The target is a DUF5067 domain-containing protein from Aggregatibacter.

Target sequence: MKYFNLFTSLVLSSFLALSSVNAAEPKAKTTQPVQQSTKTKNTQEAALSQFKKSVDIHFEERDIVVDEDNQAYVLVKYSVENKSNKSIKSLYWIAAYLYDQQMIYSQDVPLNFAQPMAPKAKITVNLRIPFNQIPEQYRTLFTHLQEPIQVYSVARNVTFADGQQINVAN

Starting antibody Fv, numbered sequentially along each chain: VH: EVQLVESGGGLVQPGGSLRLSCAASGFTIGGGAIHWVRQAPGKGLEWVASIYTFLSETSYADSVKGRFTISADTSKNTAYLQMNSLRAEDTAVYYCARLGGYSLRRNSDPTSYWGQGTLVTVSS VL: DIQMTQSPSSLSASVGDRVTITCRASQSIGSLLAWYQQKPGKAPKLLIYSASKLASGVPSRFSGSRSGTDFTLTISSLQPEDFATYYCQQYFSYPFTFGQGTKVEIK

Computed backbone of the complex, before any changes:
Amino acid sequence: MKYFNLFTSLVLSSFLALSSVNAAEPKAKTTQPVQQSTKTKNTQEAALSQFKKSVDIHFEERDIVVDEDNQAYVLVKYSVENKSNKSIKSLYWIAAYLYDQQMIYSQDVPLNFAQPMAPKAKITVNLRIPFNQIPEQYRTLFTHLQEPIQVYSVARNVTFADGQQINVAN
Amino acid sequence: EVQLVESGGGLVQPGGSLRLSCAASGFTIGGGAIHWVRQAPGKGLEWVASIYTFLSETSYADSVKGRFTISADTSKNTAYLQMNSLRAEDTAVYYCARLGGYSLRRNSDPTSYWGQGTLVTVSS
Amino acid sequence: DIQMTQSPSSLSASVGDRVTITCRASQSIGSLLAWYQQKPGKAPKLLIYSASKLASGVPSRFSGSRSGTDFTLTISSLQPEDFATYYCQQYFSYPFTFGQGTKVEIK
């Protein structure tokens, strides 16, 4: 469920963020002003740049782990670093998984820290993917740890303890 | 050191039943998919069924759905193929195997392991 | 279901010849394709996994390649022990499927 909604939203958001800037076809009746497109592109680039100055989200590895009920799931490990001088209250990104140039899975990652993440702190975030949330056609692929599934972190939001936010792609 | 050993083949009449066993050693059978692959005399390879115990997943070829059941007992490190309502076209050598690029360790080169096969003959 | 169309069904070649066998998937399977060798009376043996990677212990005269959904097994210099039947197999999605096989006969 969350995967399905996120996958649909992620595909549209990712393409809109990139293709509305780079692949904007002028349907040009009357002027879709270039200035409007340029402003939108510059605002998104600025927000992304500010996000990247504040937060580093780095994919480390994926693994298959067996739980206490002898059920396997995909474990994806990230390192997350607060590069800013402020404490982070919450962080939101989209984990996008690609294989053979196709998006095969995506996952919302909304993190709310019980204790705000201190300035300059670095933590490990473990994301669990139950196999039943993976589209059936790609489940076998996820069992092959040596296959090059590409993992991307699509920045969405960071909220600092002082209430300030950086919103990307909105 | 890694082995798969099939047993339980034999002669059976049409409509009969037979249970094949695949005993594994050198690795934990539930930690990856185990497959049954069959080969009719003089014919090619046909995938029959698979089980990945720790994923709680089983899959079957259309030709055997509803008649064959794959299972595993991790305490005995053994997979099973229960074959019911057998037909003449089920006559084949049945192999237990790991298929494709499966690695026992993340950094090891993949290899596959096949048993020597067990013959099932379905004949009146 | 993904069909694997393998060709040729048989071929004859001399020791030292370069041999190629092709396999086409009916839809995208990425690189999740294996090549097996089977000699009479024996279980199949893995040669190539992930379309192009050599399995442990397999001689370097064997190689595999992918172009889209077309896959090729190449034996660069055929040896007498390479007389066998060769199968491609997709392991991308169930049901797993094999090609029909290619019998390589040594003249």
């Amino acid at each position: 469920m969350k995967y399905f909604n996120l996958f649909t939203s992620l595909v549209l958001s990712s393409f809109l963020a990139l293709s509305s800037v780079n692949a904007a076809e002028p349907k040009a009746k009357t002027t879709q002003p270039v200035q409007q497109s340029t402003k939108t592109k510059n605002t998104q680039e600025a927000a992304l740049s500010q996000f990247k100055k504040s937060v580093d989200i780095h994919f480390e590895e994926r693994d298959i782990v067996v739980d206490e009920d002898n059920q396997a799931y995909v474990l994806v490990k990230y390192s997350v670093e607060n590069k800013s001088n402020k404490s982070i209250k919450s962080l939101y990104w989209i984990a996008a998984y690609l294989y053979d140039q196709q998006m095969i899975y995506s996952q919302d990652v909304p993190l709310n820290f019980a204790q705000p993440m201190a300035p300059k702190a670095k933590i490990t975030v473990n994301l669990r993917i139950p196999f039943n949330q993976i589209p059936e056609q790609y489940r076998t692929l996820f069992t092959h740890l040596q296959e090059p599934i590409q993992v991307y972190s699509v920045a969405r939001n960071v909220t600092f303890a002082d209430g300030q936010q950086i919103n990307v792609a909105n | 050191e890694v082995q798969l050993v099939e047993s339980g083949g034999g002669l059976v009449q049409p409509g009969g039943s037979l249970r094949l066993s695949c005993a594994a050693s050198g690795f934990t059978i539930g930690g990856g998919a185990i497959h049954w692959v069959r080969q009719a005399p003089g014919k090619g390879l046909e995938w029959v069924a698979s089980i990945y115990t720790f994923l709680s997943e089983t899959s079957y070829a259309d030709s055997v759905k509803g008649r064959f059941t794959i299972s595993a007992d991790t305490s005995k490190n053994t997979a099973y193929l229960q074959m019911n309502s057998l037909r003449a076209e089920d006559t084949a050598v049945y192999y237990c195997a790991r298929l494709g690029g499966y690695s026992l360790r993340r950094n090891s080169d993949p290899t596959s392991y096949w048993g020597q096969g067990t013959l099932v003959t379905v004949s009146s | 279901d993904i069909q694997m169309t393998q060709s040729p069904s048989s071929l004859s070649a001399s020791v030292g010849d370069r041999v190629t066998i092709t396999c086409r998937a009916s839809q995208s399977i990425g690189s999740l394709l294996a090549w097996y060798q089977q000699k009479p009376g024996k279980a199949p043996k893995l040669l190539i996994y992930s379309a192009s990677k050599l399995a442990s212990g397999v001689p370097s005269r064997f190689s595999g390649s992918r172009s889209g959904t077309d896959f090729t097994l190449t034996i660069s210099s055929l040896q007498p022990e390479d007389f066998a039947t060769y199968y491609c197999q997709q392991y991308f999605s169930y049901p797993f499927t094999f090609g029909q096989g290619t019998k390589v006969e040594i003249k």

All structures and binding outcomes here were predicted by computation, and none was measured.

## Heavy-chain Tyr52 to Asp and Ser56 to Asn

In CDR-H2, Tyr52 rested against target Thr143 and Ser56 hydrogen-bonded to target Gln71. Under the two mutations, predicted affinity moved upward, and this mutant became the template.

Asp52 made no stable contact and Asn56 only grazed Gln71. However, heavy-chain Phe54 traded its contacts with target Val66, Asn70 and Ala72 for Ile64 and Thr143, while heavy-chain Leu55 reached target Arg139. The loop may have seated better, though neither mutation can be credited alone.

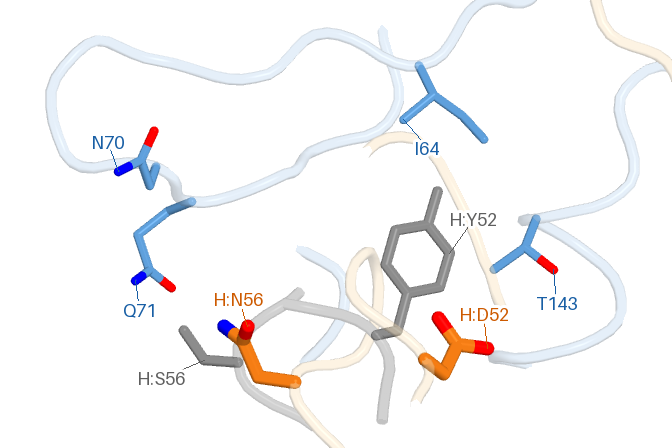
Heavy-chain Tyr52 to Asp and Ser56 to Asn, old side chains gray and new ones orange, with target Ile64, Asn70, Gln71 and Thr143 in blue. Here and below, any dashes link polar atoms that lie close in one sampled model; the discussion ignores those that don't recur across predictions.

## Light-chain Phe92 to Asp

Phe92 in CDR-L3 lightly touched target Gln137, Tyr138 and Thr140. Checked in silico, Asp looked like a large downgrade and was dropped. The mutant could not be placed reliably on the target, so one can only suspect that this partly aromatic patch disfavored a carboxylate replacing a ring.

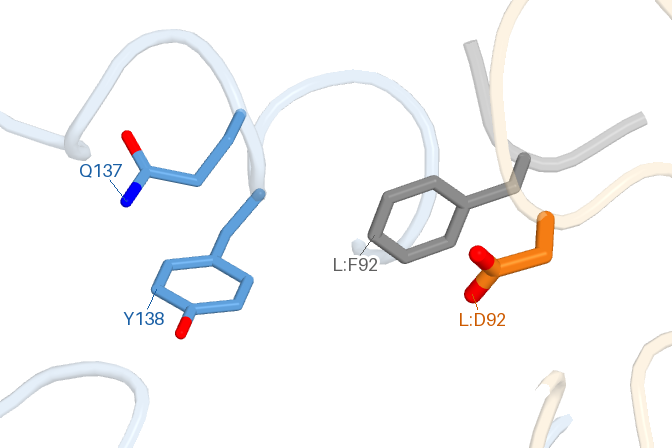
Light-chain Phe92 to Asp, with target Gln137 and Tyr138.

## Light-chain Tyr91 to Trp and Phe96 to Leu

In CDR-L3, Tyr91 lay against target His144 and hydrogen-bonded to Glu147, while Phe96 covered target Thr140. Built from the template, the double mutant was predicted to be the weaker binder and was set aside.

Trp91 kept His144 but lacked the hydrogen bond, and Leu96 lost Thr140. A salt bridge from heavy-chain Arg106 to target Asp63 also disappeared. Either mutation could have been responsible.

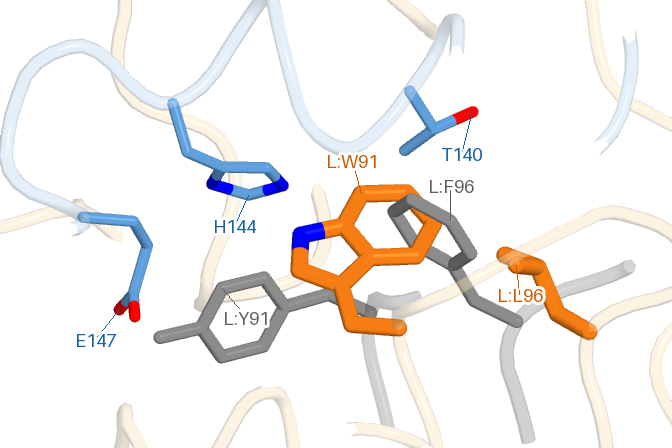
Light-chain Tyr91 to Trp and Phe96 to Leu, with target Thr140, His144 and Glu147.

## Heavy-chain Pro110 to Ala

Pro110 in CDR-H3 leaned on target Gln146. The Ala mutant was about the same as the template in predicted binding, so Pro stayed. Ala only brushed Gln146, and heavy-chain Arg106 gained packing against target Glu61. The proline contact was apparently minor or compensated for.

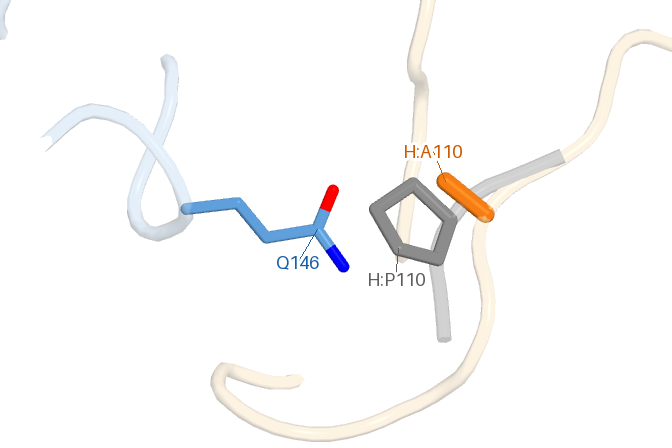
Heavy-chain Pro110 to Ala, with target Gln146.

## Light-chain Ser50 to Val

Ser50 in CDR-L2 hydrogen-bonded to target Glu147. The model suggested that Val hindered recognition, and Ser stayed.

Val cannot donate that bond, and light-chain Tyr91 lost its own bond to Glu147. Depriving the carboxylate of partners probably outweighed gains elsewhere, including a salt bridge from heavy-chain Glu57 to target Arg139.

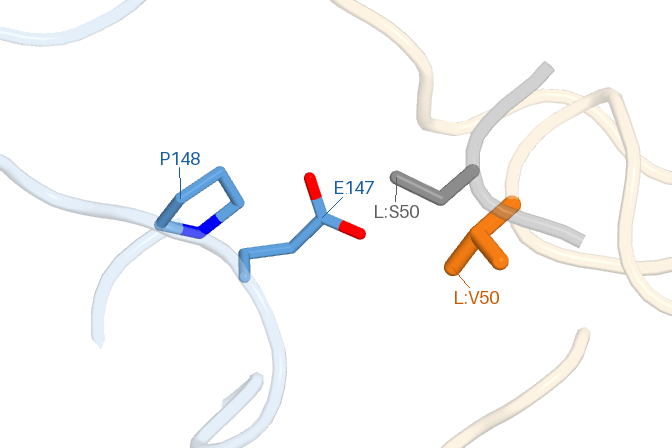
Light-chain Ser50 to Val, with target Glu147 and Pro148.

## Heavy-chain Asn107 to Ser

Asn107 in CDR-H3 had no consistent target contact. With Ser, binding held steady, per the model, and the template was unchanged. Ser found no partner either, which likely explains the indifference.

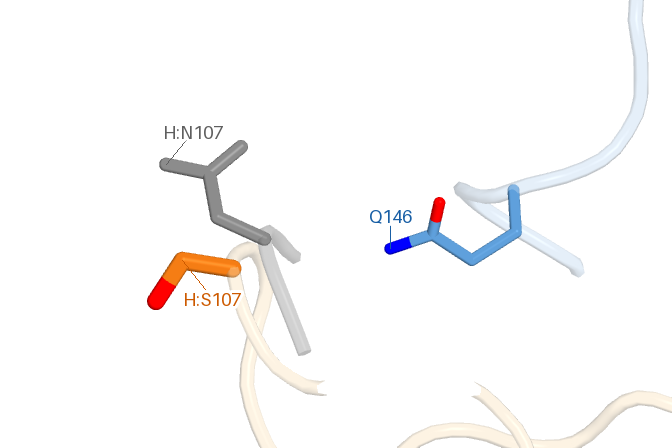
Heavy-chain Asn107 to Ser, with target Gln146.

## Heavy-chain Gly31 to Arg

Gly31 in CDR-H1 made no lasting contact with the target. With Arg there, computed affinity moved upward, and the mutation joined the template.

Arg31 only skimmed target Ile64 and Val66, too little to explain the gain. Attraction to the acidic stretch around target Glu61 and Asp63 is one possibility.

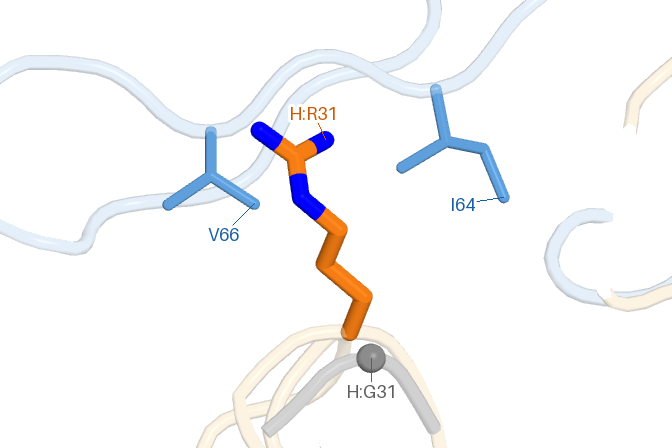
Heavy-chain Gly31 to Arg, with target Ile64 and Val66.

## Heavy-chain Ser108 to Leu

Ser108 in CDR-H3 hydrogen-bonded through its backbone to target Gln146. In silico, Leu looked like a wash and was not kept. The bond survived, as one might expect of a contact that needs no particular side chain.

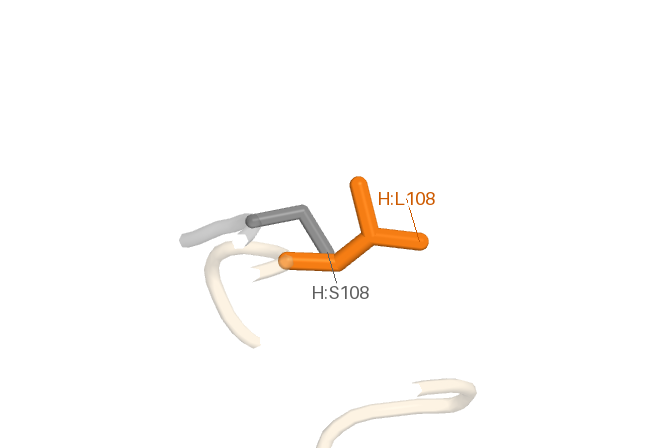
Heavy-chain Ser108 to Leu, with no target residue near enough to draw.

## Heavy-chain Leu55 to Phe

Leu55 in CDR-H2 nestled against target Phe131, Arg139 and Thr143. The Phe mutant, built from the template, was modelled as the weaker binder, so Leu stayed.

Phe kept those neighbors and added target Thr140, so lost contacts do not explain the result. The larger, flat ring may have fitted less comfortably than branched Leu.

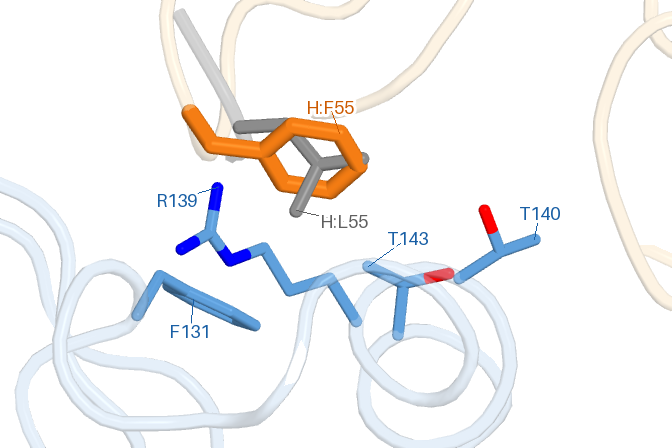
Heavy-chain Leu55 to Phe, with target Phe131, Arg139, Thr140 and Thr143.

## Heavy-chain Arg106 to Lys and Ser108 to Leu

Arg106 in CDR-H3 formed salt bridges with target Glu61 and Asp63, and its backbone, like that of Ser108, bonded to target Gln146. The mutant's predicted binding was essentially no different from the template's, and neither mutation was adopted.

Lys kept the salt bridges, while the backbone bonds were lost. Positive charge may have mattered more here than those bonds.

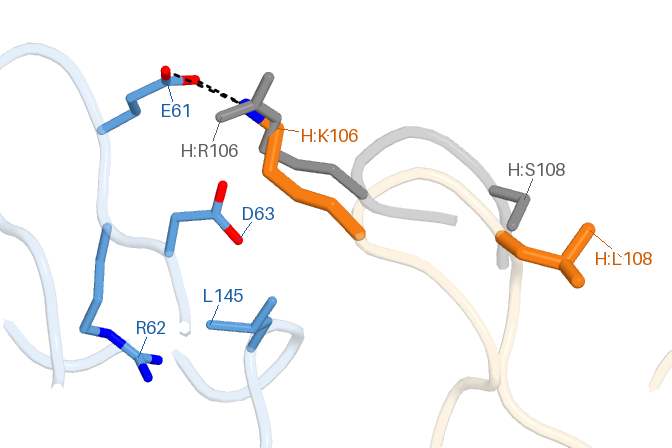
Heavy-chain Arg106 to Lys and Ser108 to Leu, with target Glu61, Arg62, Asp63 and Leu145.

## Light-chain Gly30 to Glu

Gly30 in CDR-L1 sat just within reach of target Tyr99 and Asp100. The model suggested that Glu impaired recognition, so Gly remained.

Glu packed against Tyr99 but brought its negative charge close to Asp100, making repulsion a likely cause. Other contacts shifted too: heavy-chain Arg31 gained a salt bridge to target Asp63, while heavy-chain Arg106 lost its bridge to target Glu61.

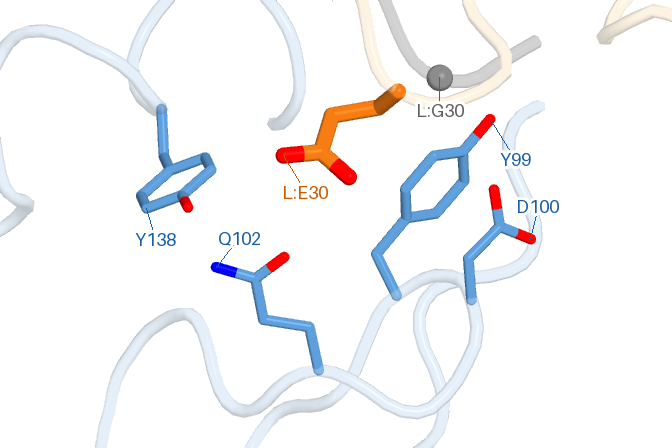
Light-chain Gly30 to Glu, with target Tyr99, Asp100, Gln102 and Tyr138.

## Light-chain Ser31 to Thr and Ser50 to Arg

Ser31 in CDR-L1 bonded through its backbone to target Tyr99, and Ser50 hydrogen-bonded to target Glu147. With both mutations, binding rose, per the model, and this mutant became the template.

Thr31 kept the backbone bond and added a hydrogen bond to Glu147. Arg50 formed a salt bridge with Glu147, lay along target Gln146 and bonded to its backbone. Light-chain Tyr91 released Glu147 and heavy-chain Pro110 left Gln146, but heavy-chain Glu57 paired with target Arg139, and light-chain Ser28 with target Asp100. Better polar pairing around Glu147 plausibly drove the gain.

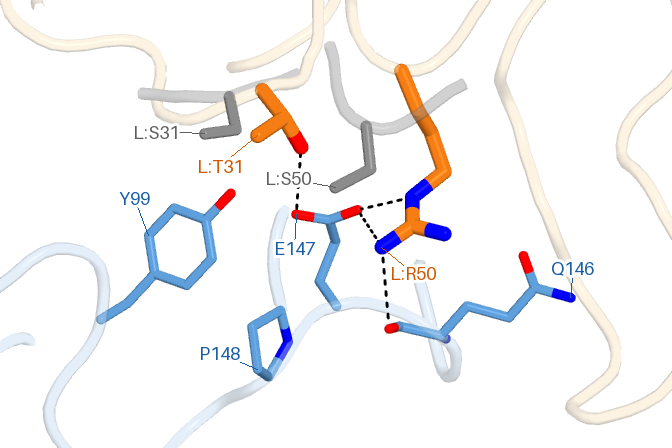
Light-chain Ser31 to Thr and Ser50 to Arg, with target Tyr99, Gln146, Glu147 and Pro148.

## Light-chain Phe96 to Trp

Phe96 in CDR-L3 rested on target Thr140. Under this mutation, predicted affinity moved downward, and Phe was retained. Trp lost the contact, as the smaller Leu had, suggesting that the site needed Phe's particular shape.

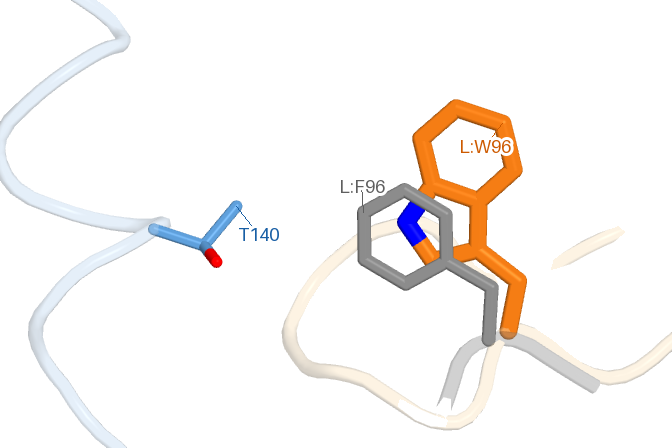
Light-chain Phe96 to Trp, with target Thr140.

## Light-chain Thr31 to Ser

Thr31 bonded to target Glu147 and, through its backbone, to target Tyr99. Checked in silico, the reversion looked about even, and Thr stayed.

Ser kept only the backbone bond, and light-chain Ser93 lost its packing against target Gln137. Since this cost little, Arg50 probably supplied most of the earlier light-chain pair's benefit.

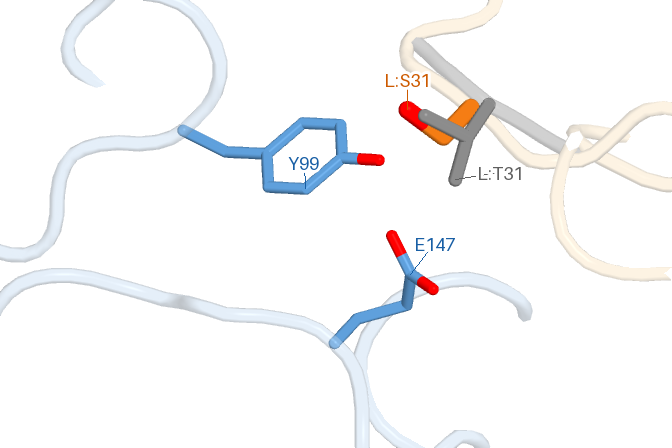
Light-chain Thr31 to Ser, with target Tyr99 and Glu147.

## Light-chain Ile29 to Arg and Arg50 to Ser

Ile29 in CDR-L1 grazed target Tyr99, while Arg50 held target Gln146 and Glu147. Made from the template, this mutant was computed to be the weaker binder and was discarded.

Arg29 made only glancing contacts with target Tyr99, Asp100 and Gln137. Ser50 hydrogen-bonded to Glu147 but gave up the salt bridge and Gln146, and light-chain Leu32 came off target His144. Losing Arg50 is the likelier cause, although Arg29 was never tested alone.

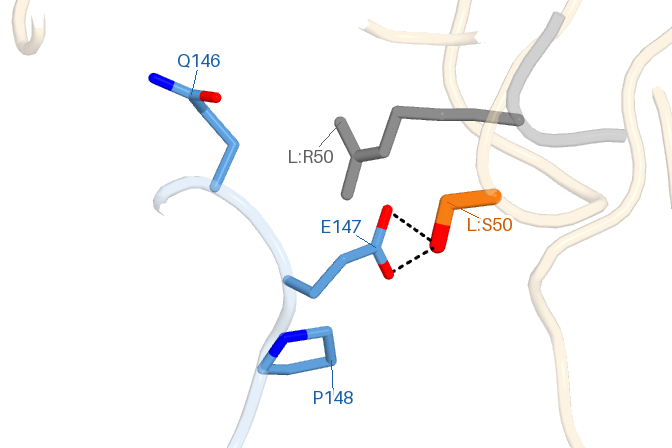
Light-chain Arg50 to Ser, with target Gln146, Glu147 and Pro148.

## Heavy-chain Leu55 to Phe, revisited

In the current template, Leu55 touched target Phe131 and Arg139. The Phe mutant was again a weaker predicted binder than its template and was not kept. This time the ring contacted Phe131 and target Thr143 but lost Arg139. A setback in both backgrounds pointed toward a shape preference for Leu.

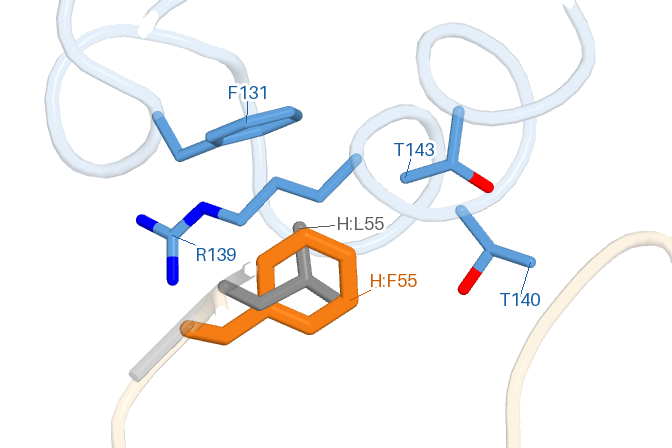
Heavy-chain Leu55 to Phe, with target Phe131, Arg139, Thr140 and Thr143.

## Heavy-chain Tyr102 to Asn

Tyr102 in CDR-H3 lay against target Thr143. The model suggested that Asn did not appreciably affect recognition, so Tyr stayed. Asn still packed there and added hydrogen bonds to target Thr143 and His144, perhaps offsetting the loss of the ring.

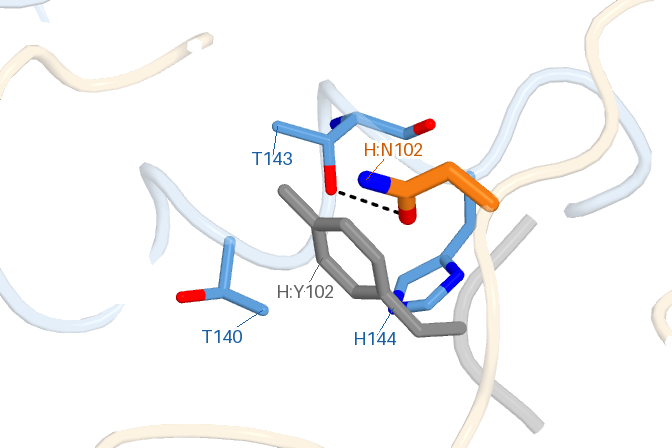
Heavy-chain Tyr102 to Asn, with target Thr140, Thr143 and His144.

## The resulting design and what the predictions favor

The best design overall was: VH: EVQLVESGGGLVQPGGSLRLSCAASGFTIGRGAIHWVRQAPGKGLEWVASIDTFLNETSYADSVKGRFTISADTSKNTAYLQMNSLRAEDTAVYYCARLGGYSLRRNSDPTSYWGQGTLVTVSS VL: DIQMTQSPSSLSASVGDRVTITCRASQSIGTLLAWYQQKPGKAPKLLIYRASKLASGVPSRFSGSRSGTDFTLTISSLQPEDFATYYCQQYFSYPFTFGQGTKVEIK

It carried heavy-chain Gly31 to Arg, Tyr52 to Asp and Ser56 to Asn, plus light-chain Ser31 to Thr and Ser50 to Arg. It was predicted to bind far better than the starting Fv, with a confidently modelled interface.

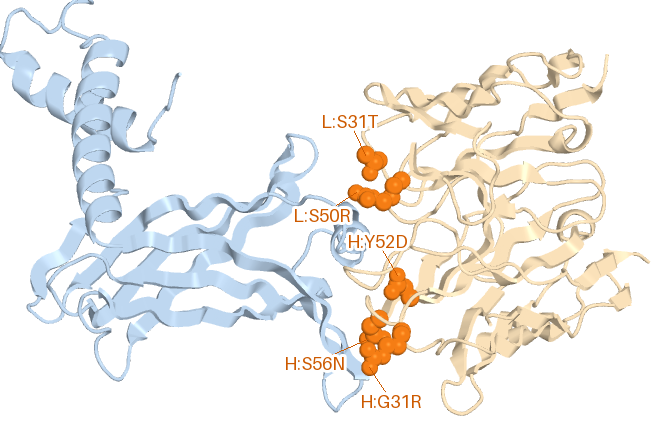
The whole final complex, target pale blue and binder pale orange, with side chains changed from the start as orange spheres.

The predictions favor positive charge facing the target's acidic residues: light-chain Arg50 at Glu147, heavy-chain Arg106 (or apparently Lys) at Glu61, and the unvaried light-chain framework Arg66 at Asp100. Heavy-chain Arg31 and the Asp52/Asn56 pair are also favored, despite little direct contact.

For packing, they favor heavy-chain Leu55 against target Phe131 and Arg139, with heavy-chain Phe54 beside it on target Ile64 and Ala72. The light-chain aromatics appear best kept: Phe92 against target Tyr99, Tyr138 and Leu141, Phe96 on target Thr140 and, less certainly, Tyr91 on target His144. Heavy-chain positions 102, 107, 108 and 110 and light-chain position 31 tolerated the substitutions tried.

The predictions argue against acidic residues at light-chain 30 or 92, nonpolar Val at light-chain 50, and extra bulk at heavy-chain 55 or light-chain 96.